Interviewer: The target is the cytochrome c-type heme lyase subunit NrfG from Vibrio.

Target sequence: MPIPDTASPLVSSDHQSTMLDLQNLLTESPNDSESWFKLGQLYMQSLEFDSAATCFNYSIRLSSMPYAGHYAALATALYYQSSQTITPDIQRYLDKALELDSDNDTALQLIASDHFLKANYEEAIRVWTQILDSNRVGLDRVALIEKINQAKGMQ

Starting minibinder: MVKELVNNKELIKEIIKNYSEEELDELLEEMVEELTLKQFMKIAFFVIGLLEENRGNKEKRAKILKFFEKYADAFDIALELAEEDKGWDKEEKQ

In silico complex, binder last:
């Protein structure tokens, strides 16, 4: 008697299905800025930074009012594309993101992580603390505290 | 001719590998004139997929990114033209 498959992990299967659906949607509606952004986020989850940056760039080009999250996401994809180096272009996008939202979690996370990578532990701690103090819904506060404690241990 | 690109992955790869900048510019101008936005998107997703297929090959990725940069500029023009066809009440021309 065959046993039905009723409990399966769909994480990677669900990820590919969502990506295919977005690509089909964009083929029918190529000017949908929000769908380009979502597709870029899926490419980030797959560590496909070139593809993610391409999608985020188009999302911004198509948006009548790009918001902080747009610029922060593009900056992050470019950062990993350029081997974790903040280039002048990346700095410009981070500045735009923080001008629009001075506590933007994504932008501040990139800045803090770059400081930590460069052994600027005092600055990394300051920026991670700023994220904590923003009290934004959805923050992984445990992870932030762990990063702060790790940087304190490195001093 | 350019419509063949929509369904010919090997032709796209050959173009990326072998075309000069002048040849690419001429091709992309023809694509703006002859392809629909949907056809542009099919090519765009294939080219994005080439980046994924060549993740470890710096030289091939550089060529693909250079092609895609020019392709994206052509797409911006094609998108702008398609939006003009939709809108009648906008101010333009003289």
């Amino acid at each position: 008697m065959p046993i039905p498959d009723t409990a399966s992990p769909l994480v990677s299967s669900d990820h590919q299905s969502t990506m295919l659906d977005l690509q089909n949607l964009l083929t029918e509606s190529p000017n949908d800025s929000e769908s380009w952004f979502k597709l870029g986020q899926l490419y980030m989850q797959s560590l496909e930074f070139d593809s993610a940056a391409t999608c985020f760039n188009y999302s911004i080009r198509l948006s009548s009012m790009p918001y902080a999250g747009h610029y922060a996401a593009l900056a992050t994809a470019l950062y990993y594309q350029s081997s974790q180096t903040i280039t002048p272009d990346i700095q410009r996008y981070l500045d735009k993101a923080l001008e629009l939202d001075s506590d933007n979690d994504t932008a501040l996370q990139l800045i803090a992580s770059d400081h930590f990578l460069k052994a600027n532990y005092e600055e990394a701690i300051r920026v991670w603390t700023q994220i904590l103090d923003s009290n934004r819904v959805g923050l992984d506060r445990v992870a932030l505290i762990e990063k702060i404690n790790q940087a304190k241990g490195m001093q | 001719m350019v419509k063949e690109l929509v369904n010919n992955k090997e032709l796209i790869k050959e173009i990326i590998k072998n075309y000069s900048e002048e040849e690419l510019d001429e091709l992309l101008e023809e694509m703006v004139e002859e392809l629909t936005l949907k056809q542009f998107m099919k090519i765009a997703f294939f080219v994005i997929g080439l980046l994924e297929e060549n993740r470890g090959n710096k030289e091939k990725r550089a060529k693909i990114l250079k092609f895609f940069e020019k392709y994206a500029d052509a797409f911006d023009i094609a998108l702008e033209l398609a939006e003009e066809d939709k809108g009648w009440d906008k101010e333009e021309k003289q």

Designer: Nothing here is measured in a lab: the structures are computed, and each effect is judged from a model's prediction of the interface.

Interviewer: What does changing the binder's Met41 to Phe do?

Designer: Met41, on helix 4, lies against the target's Leu26, Thr27, Pro30 and Trp36. The mutant ranks lower than its parent, the best design so far, and has no reliable pose. A rigid ring may fit this largely nonpolar patch less easily than flexible methionine.

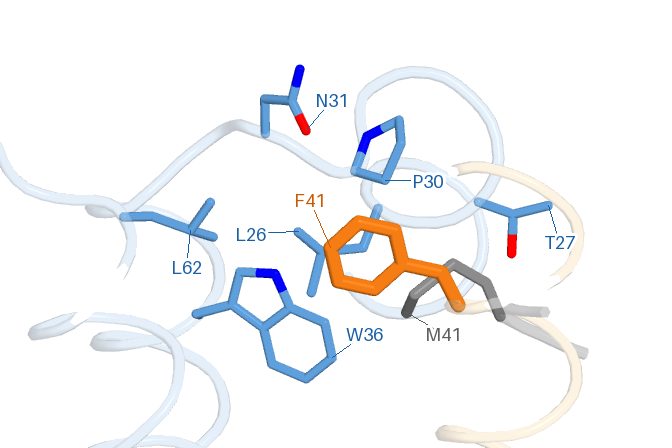
Met41 to Phe near the target's Leu26, Thr27, Pro30 and Trp36, with the old side chain gray, the new one orange and target residues blue. Each close-up shows one of several predicted models, with close polar atoms joined by dashes; the discussion ignores those that don't recur across predictions.

Interviewer: And Met41 to Trp?

Designer: This replaces the same contacts and gives a poorer predicted binder. Its placement is also uncertain, but the two mutants suggest limited room for aromatic rings here.

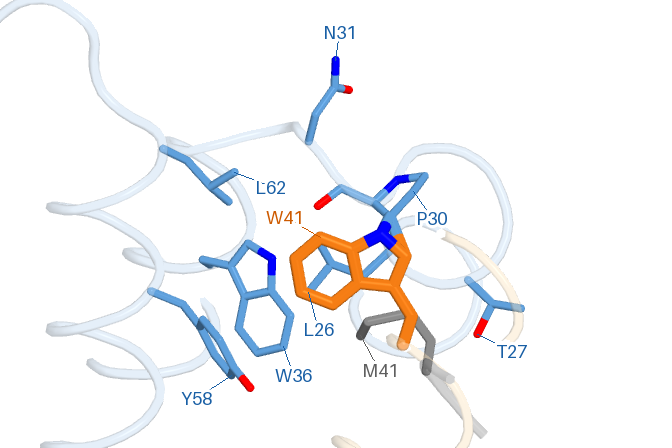
Met41 to Trp, with the target's Leu26, Thr27, Pro30 and Trp36.

Interviewer: What about Arg55 to Gln, Ala72 to Lys and Asp76 to His together?

Designer: The binder's Arg55, in a loop, forms a salt bridge with the target's Glu48. On helix 5, Ala72 touches the target's Tyr58 and makes a backbone hydrogen bond to it, while Asp76 pairs with the target's Arg61. The mutant ranks lower, without a dependable pose. Losing two charge pairs could explain that, but no substitution can be singled out.

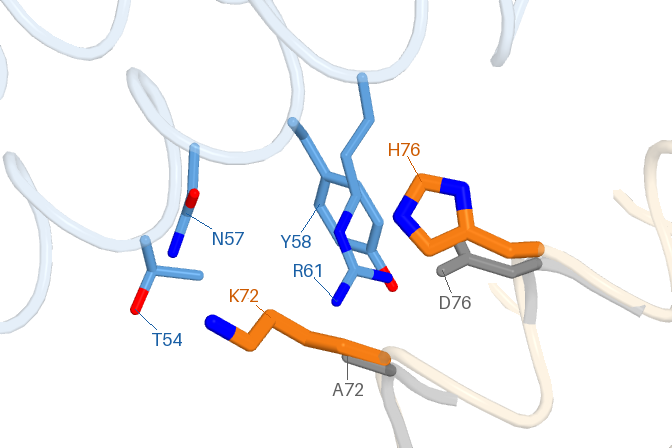
Ala72 to Lys and Asp76 to His, overlaid on the parent's pose near the target's Tyr58 and Arg61.

Interviewer: Suppose the binder's own Arg61 goes to Gly?

Designer: That arginine, on helix 5, makes a salt bridge to the target's Asp50. The mutant is predicted to bind more weakly, and its position is unresolved. Glycine removes the charge and tends to loosen helices, and either might matter.

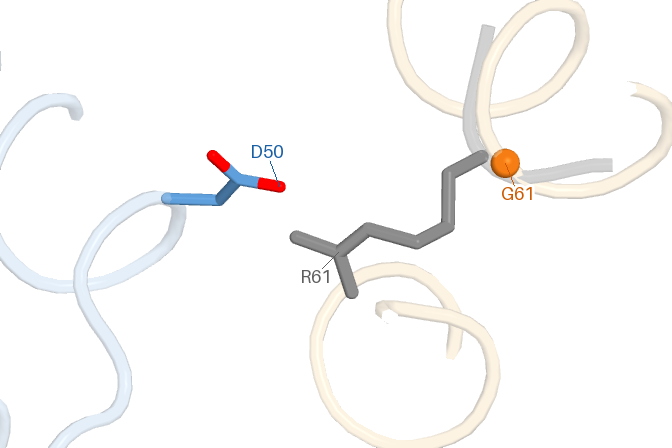
The binder's Arg61 to Gly, overlaid on the parent's pose beside the target's Asp50.

Interviewer: How does Glu83 to His fare?

Designer: Glu83, farther along helix 5, only grazes the target's Asn31. The ranking is essentially unchanged, so the parent stays. Histidine grazes the same residue, and a backbone hydrogen bond appears between the binder's Ala72 and the target's Arg61. Position 83 seems too peripheral to matter much.

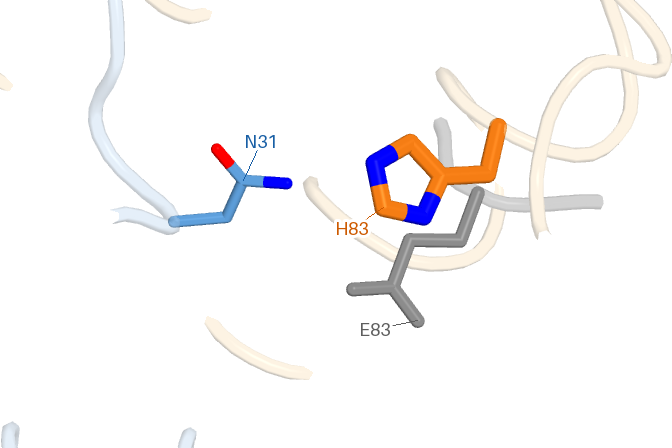
Glu83 to His beside the target's Asn31.

Interviewer: And Leu51 to Ala?

Designer: The binder's Leu51, on helix 4, just brushes the target's Asp50 and Ser51. This mutant is a poorer predicted binder, with no trustworthy pose. Such faint contacts don't explain the loss; leucine may help support the binder's own structure.

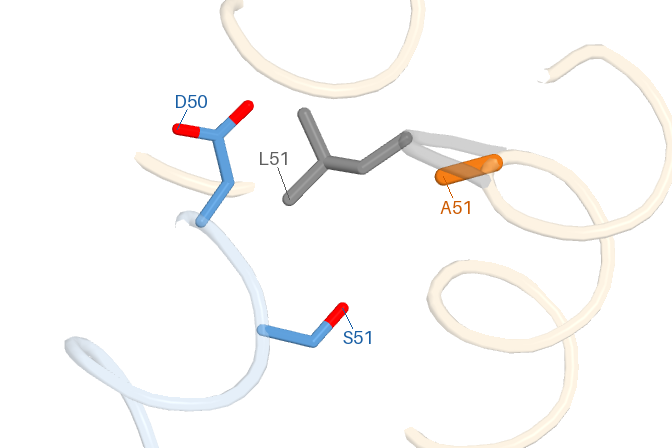
Leu51 to Ala near the target's Asp50 and Ser51.

Interviewer: What happens with Arg55 to Lys?

Designer: Arg55 supplies the salt bridge to the target's Glu48. The mutant ranks about level with the parent and is not kept. Lysine preserves the positive charge, which may suffice, though the pose is too uncertain to say whether the bridge survives.

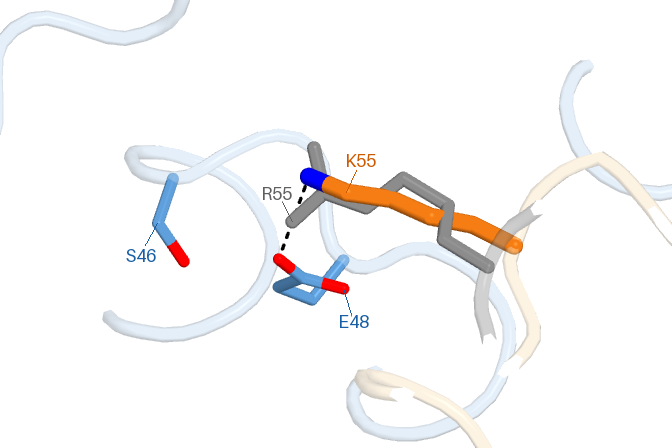
Arg55 to Lys, with the target's Ser46 and Glu48.

Interviewer: Take Phe45 to Ile, Leu51 to Ile and Glu52 to Met as a set.

Designer: All lie on helix 4. Phe45 rests against the target's Gln23, Leu26, Trp36 and Leu39, Leu51 skims its Asp50 and Ser51, and Glu52 touches its Glu48. Predicted binding is weaker, and no clear pose emerges. Isoleucine might cover less of the nonpolar surface than the Phe45 ring, but the three effects can't be separated.

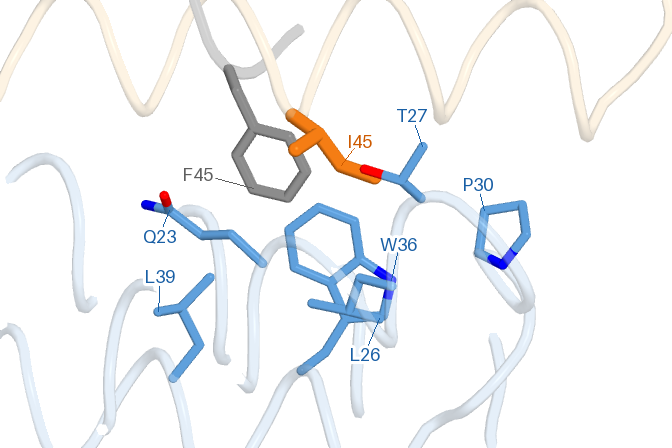
Phe45 to Ile among the target's Gln23, Leu26, Trp36 and Leu39.

Interviewer: What of Lys42 to Asn?

Designer: Lys42, on helix 4, has only a glancing contact with the target's Thr27. The mutant ranks much the same, and the parent stands. Asparagine makes an equally faint contact, so the charge here is probably dispensable.

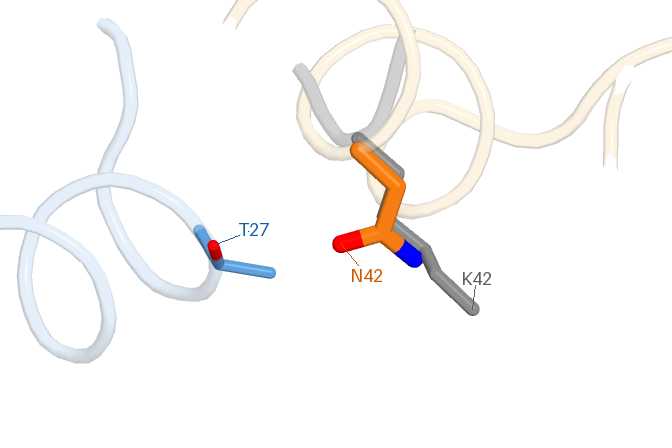
Lys42 to Asn beside the target's Thr27.

Interviewer: And Ile48 to Phe?

Designer: The binder's Ile48, on helix 4, leans on the target's Tyr43. This mutant is predicted to bind more tightly and becomes the parent. Phenylalanine keeps Tyr43 and also reaches the target's Trp36, Ser51, Thr54 and Cys55, although the binder's Phe45 loses touch with Trp36. In the loop, Arg55 now lies against the target's Glu48. The ring likely fills a hollow that isoleucine leaves partly empty.

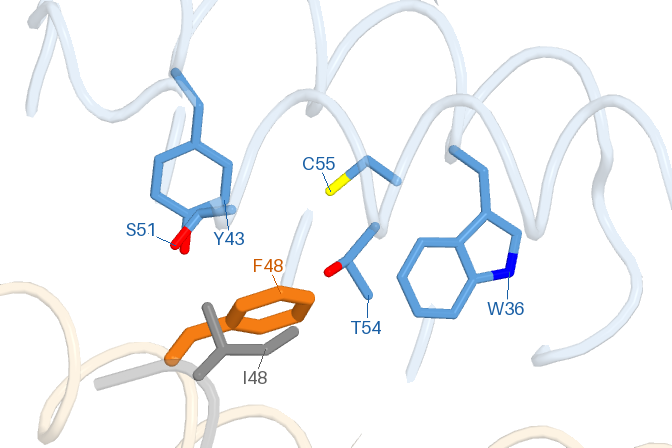
Ile48 to Phe, with the target's Trp36, Tyr43, Ser51, Thr54 and Cys55.

Interviewer: How about Leu51 to Arg?

Designer: In this parent, Leu51 sits against the target's Asp50. The mutant ranks far lower and cannot be placed with confidence. A nearby acid does not guarantee a useful salt bridge; this position may need a nonpolar side chain of leucine's shape.

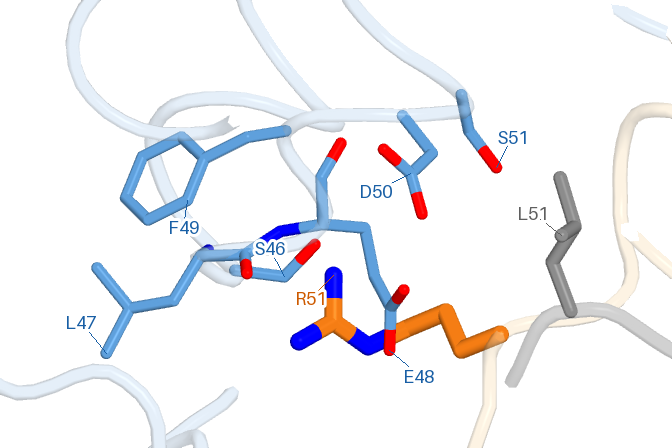
Leu51 to Arg, overlaid on the parent's pose near the target's Glu48, Asp50 and Ser51.

Interviewer: What does Ala72 to Leu do?

Designer: Ala72 touches the target's Tyr58 and now has a backbone hydrogen bond to the target's Arg61. The mutant is a far better predicted binder and takes over as parent. Leucine stays on Tyr58, that backbone bond is no longer seen, and the binder's Asp76 gains both packing and a hydrogen bond with Tyr58. The larger nonpolar side chain probably covers the ring better and helps seat helix 5.

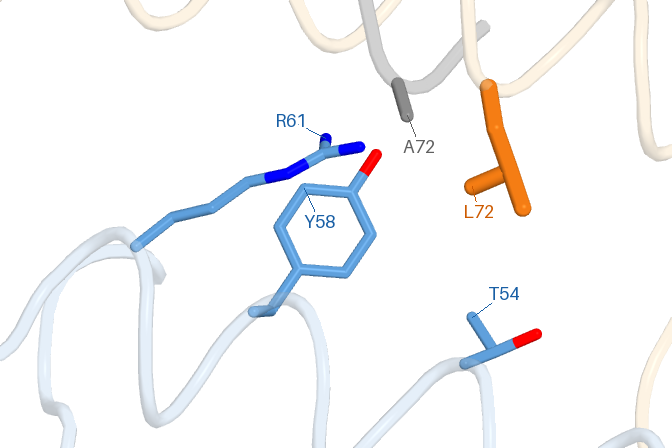
Ala72 to Leu, with the target's Thr54, Tyr58 and Arg61.

Interviewer: And Met41 to Asn?

Designer: Met41 still meets the target's Leu26, Thr27, Pro30 and Trp36. Binding is predicted to be much weaker, with no credible pose. Burying a polar amide there would probably cost it hydrogen bonds to water without replacing them.

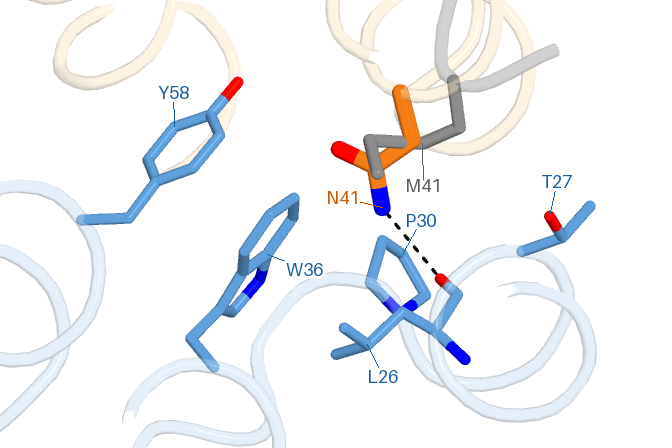
Met41 to Asn near the target's Leu26, Thr27, Pro30 and Trp36.

Interviewer: What about combining Met41 to Gln, Glu52 to Asp and Arg55 to Phe?

Designer: Met41 covers that same patch, and Glu52 touches the target's Glu48. Arg55 lies along that glutamate, pairs with its charge and hydrogen-bonds to the backbone of the target's Ser46. The mutant ranks far lower, and its pose is doubtful. Another amide at 41 and the loss of the loop's charge are both plausible causes, but neither is isolated.

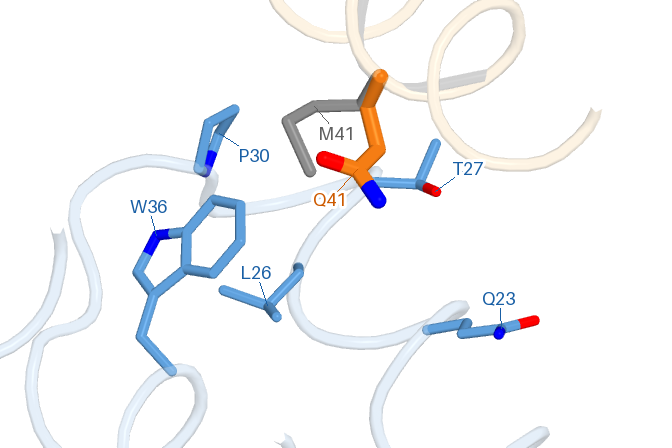
Met41 to Gln, overlaid on the parent's pose near the target's Leu26, Thr27, Pro30 and Trp36.

Interviewer: How does Lys86 to Ser turn out?

Designer: Lys86, on helix 5, has no consistent contact with the target. Predicted binding is about the same, and the parent is retained. Serine makes no steady contact either, as fits a position outside the interface.

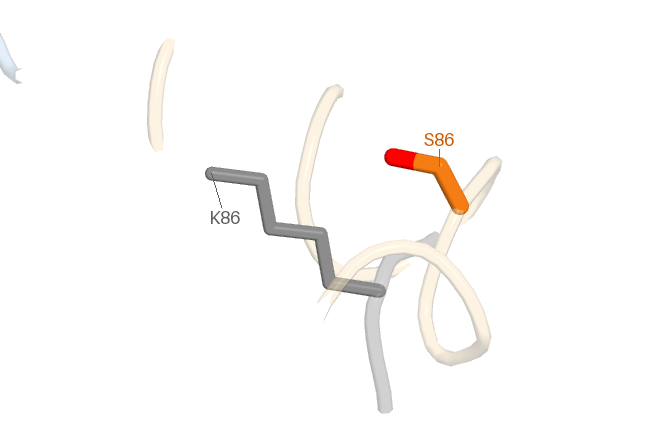
Lys86 to Ser, with the old binder overlaid on the new pose and no target residue near enough to draw.

Interviewer: Consider the binder's Phe48 to Ala, Arg61 to Glu and Glu83 to Ile together.

Designer: Phe48 nestles among the target's Trp36, Tyr43, Ser51, Thr54 and Cys55. The binder's Arg61 bridges to the target's Glu48 and Asp50, while Glu83 has no steady partner. This is a much poorer predicted binder. Ala48 scarcely reaches the target's Tyr43 and Ser51, Glu61 holds no lasting contact, and Ile83 grazes the target's Leu62. The binder shifts, bringing Lys38, Arg55 and Leu72 into new contacts with the target's Glu28, Asp50 and Thr54, respectively. Emptying the hollow and facing acids with another acid could both contribute.

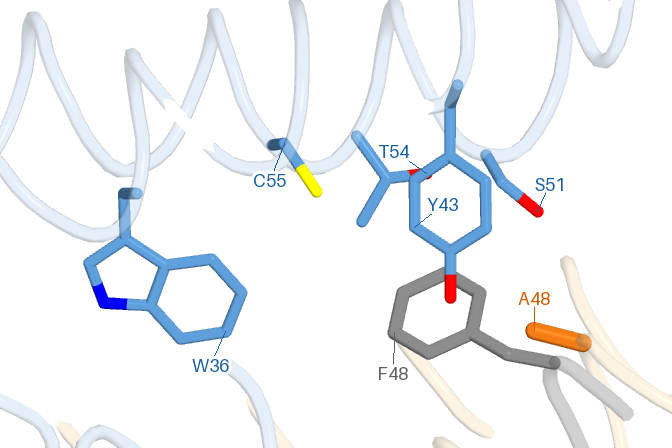
Phe48 to Ala, with the target's Trp36, Tyr43, Ser51, Thr54 and Cys55.

Interviewer: And Leu51 to Phe?

Designer: Leu51 now lightly touches the target's Glu48 and Ser51. The mutant ranks lower. The ring presses on the target's Asp50 and Ser51, the binder's Leu65 loses its contact with Asp50, and its Leu79 picks up the target's Pro30. The extra bulk may disturb neighboring packing, so more contact at one position need not help.

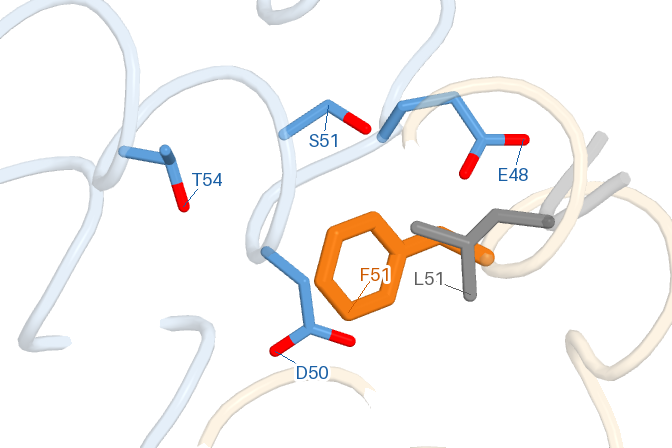
Leu51 to Phe near the target's Glu48, Asp50, Ser51 and Thr54.

Interviewer: What comes of Leu37 to Pro, Met41 to Val and Arg55 to Lys together?

Designer: Leu37, on helix 4, only skims the target's Pro30. Met41 contacts the target's Leu26, Thr27, Pro30 and Trp36, and Arg55 holds its Glu48 and Ser46 backbone. The mutant ranks higher and becomes the parent.

Pro37 settles against Pro30. Val41 keeps methionine's partners except Trp36, which the binder's Phe45 regains. Lys55 preserves the salt bridge and hydrogen bond, and the binder's Lys38 adds packing with the target's Glu28 and Pro30. Compact nonpolar residues may let helix 4 sit closer. Lysine alone made little difference in an earlier parent, but the gain belongs to the combination.

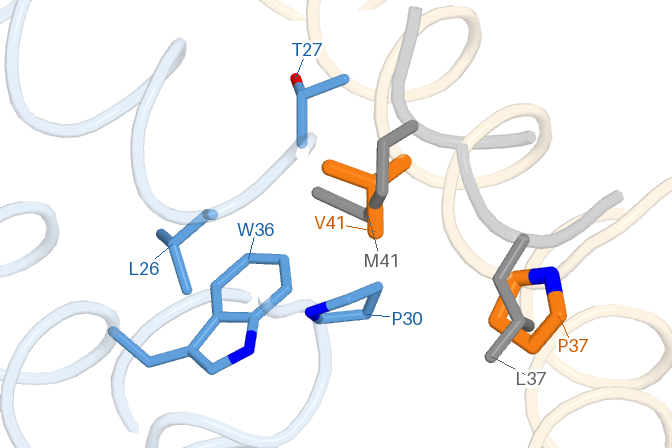
Met41 to Val and Leu37 to Pro, with the target's Leu26, Thr27, Pro30 and Trp36.

Interviewer: Which design is best overall?

Designer: That last mutant. It carries Leu37 to Pro, Met41 to Val, Ile48 to Phe, Arg55 to Lys and Ala72 to Leu, ranks far higher than the start and has a confidently predicted interface.

Final sequence: MVKELVNNKELIKEIIKNYSEEELDELLEEMVEELTPKQFVKIAFFVFGLLEENKGNKEKRAKILKFFEKYLDAFDIALELAEEDKGWDKEEKQ

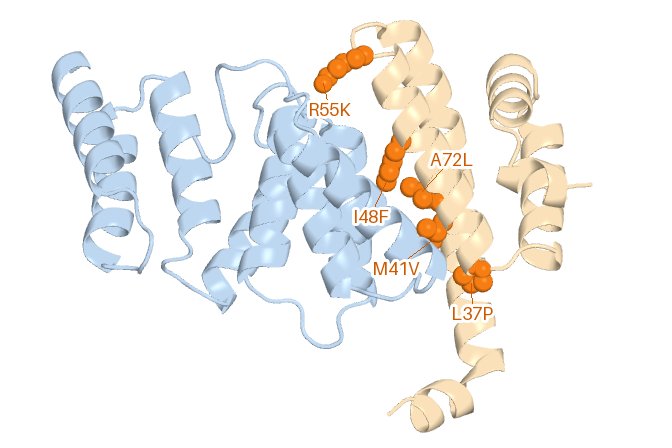
The whole final complex, with the target pale blue, the binder pale orange and side chains that differ from the start as orange spheres.

Interviewer: So what does this target want from a binder?

Designer: The predictions favor a nonpolar core flanked by complementary charges. The clearest single gains are phenylalanine at binder position 48, beside the target's Tyr43 and Cys55, and leucine at 72, on the target's Tyr58. The best design also places Phe45 against the target's Leu26, Trp36 and Leu39, and compact Pro37 and Val41 by its Pro30. Binder residues Leu65, Phe68, Phe75 and Leu79 add packing but are untested.

Around that core, the predictions favor positive side chains at binder positions 55 and 61, facing the target's Glu48 and Asp50. The binder's Lys38 and Asp76 pair with the target's Glu28 and Arg61, though neither is tested alone. Positions 42, 83 and 86 tolerate the single substitutions tried. The predictions argue against aromatic rings or polar amides at 41, replacing Leu51 with alanine, arginine or phenylalanine, and removing the binder's Arg61.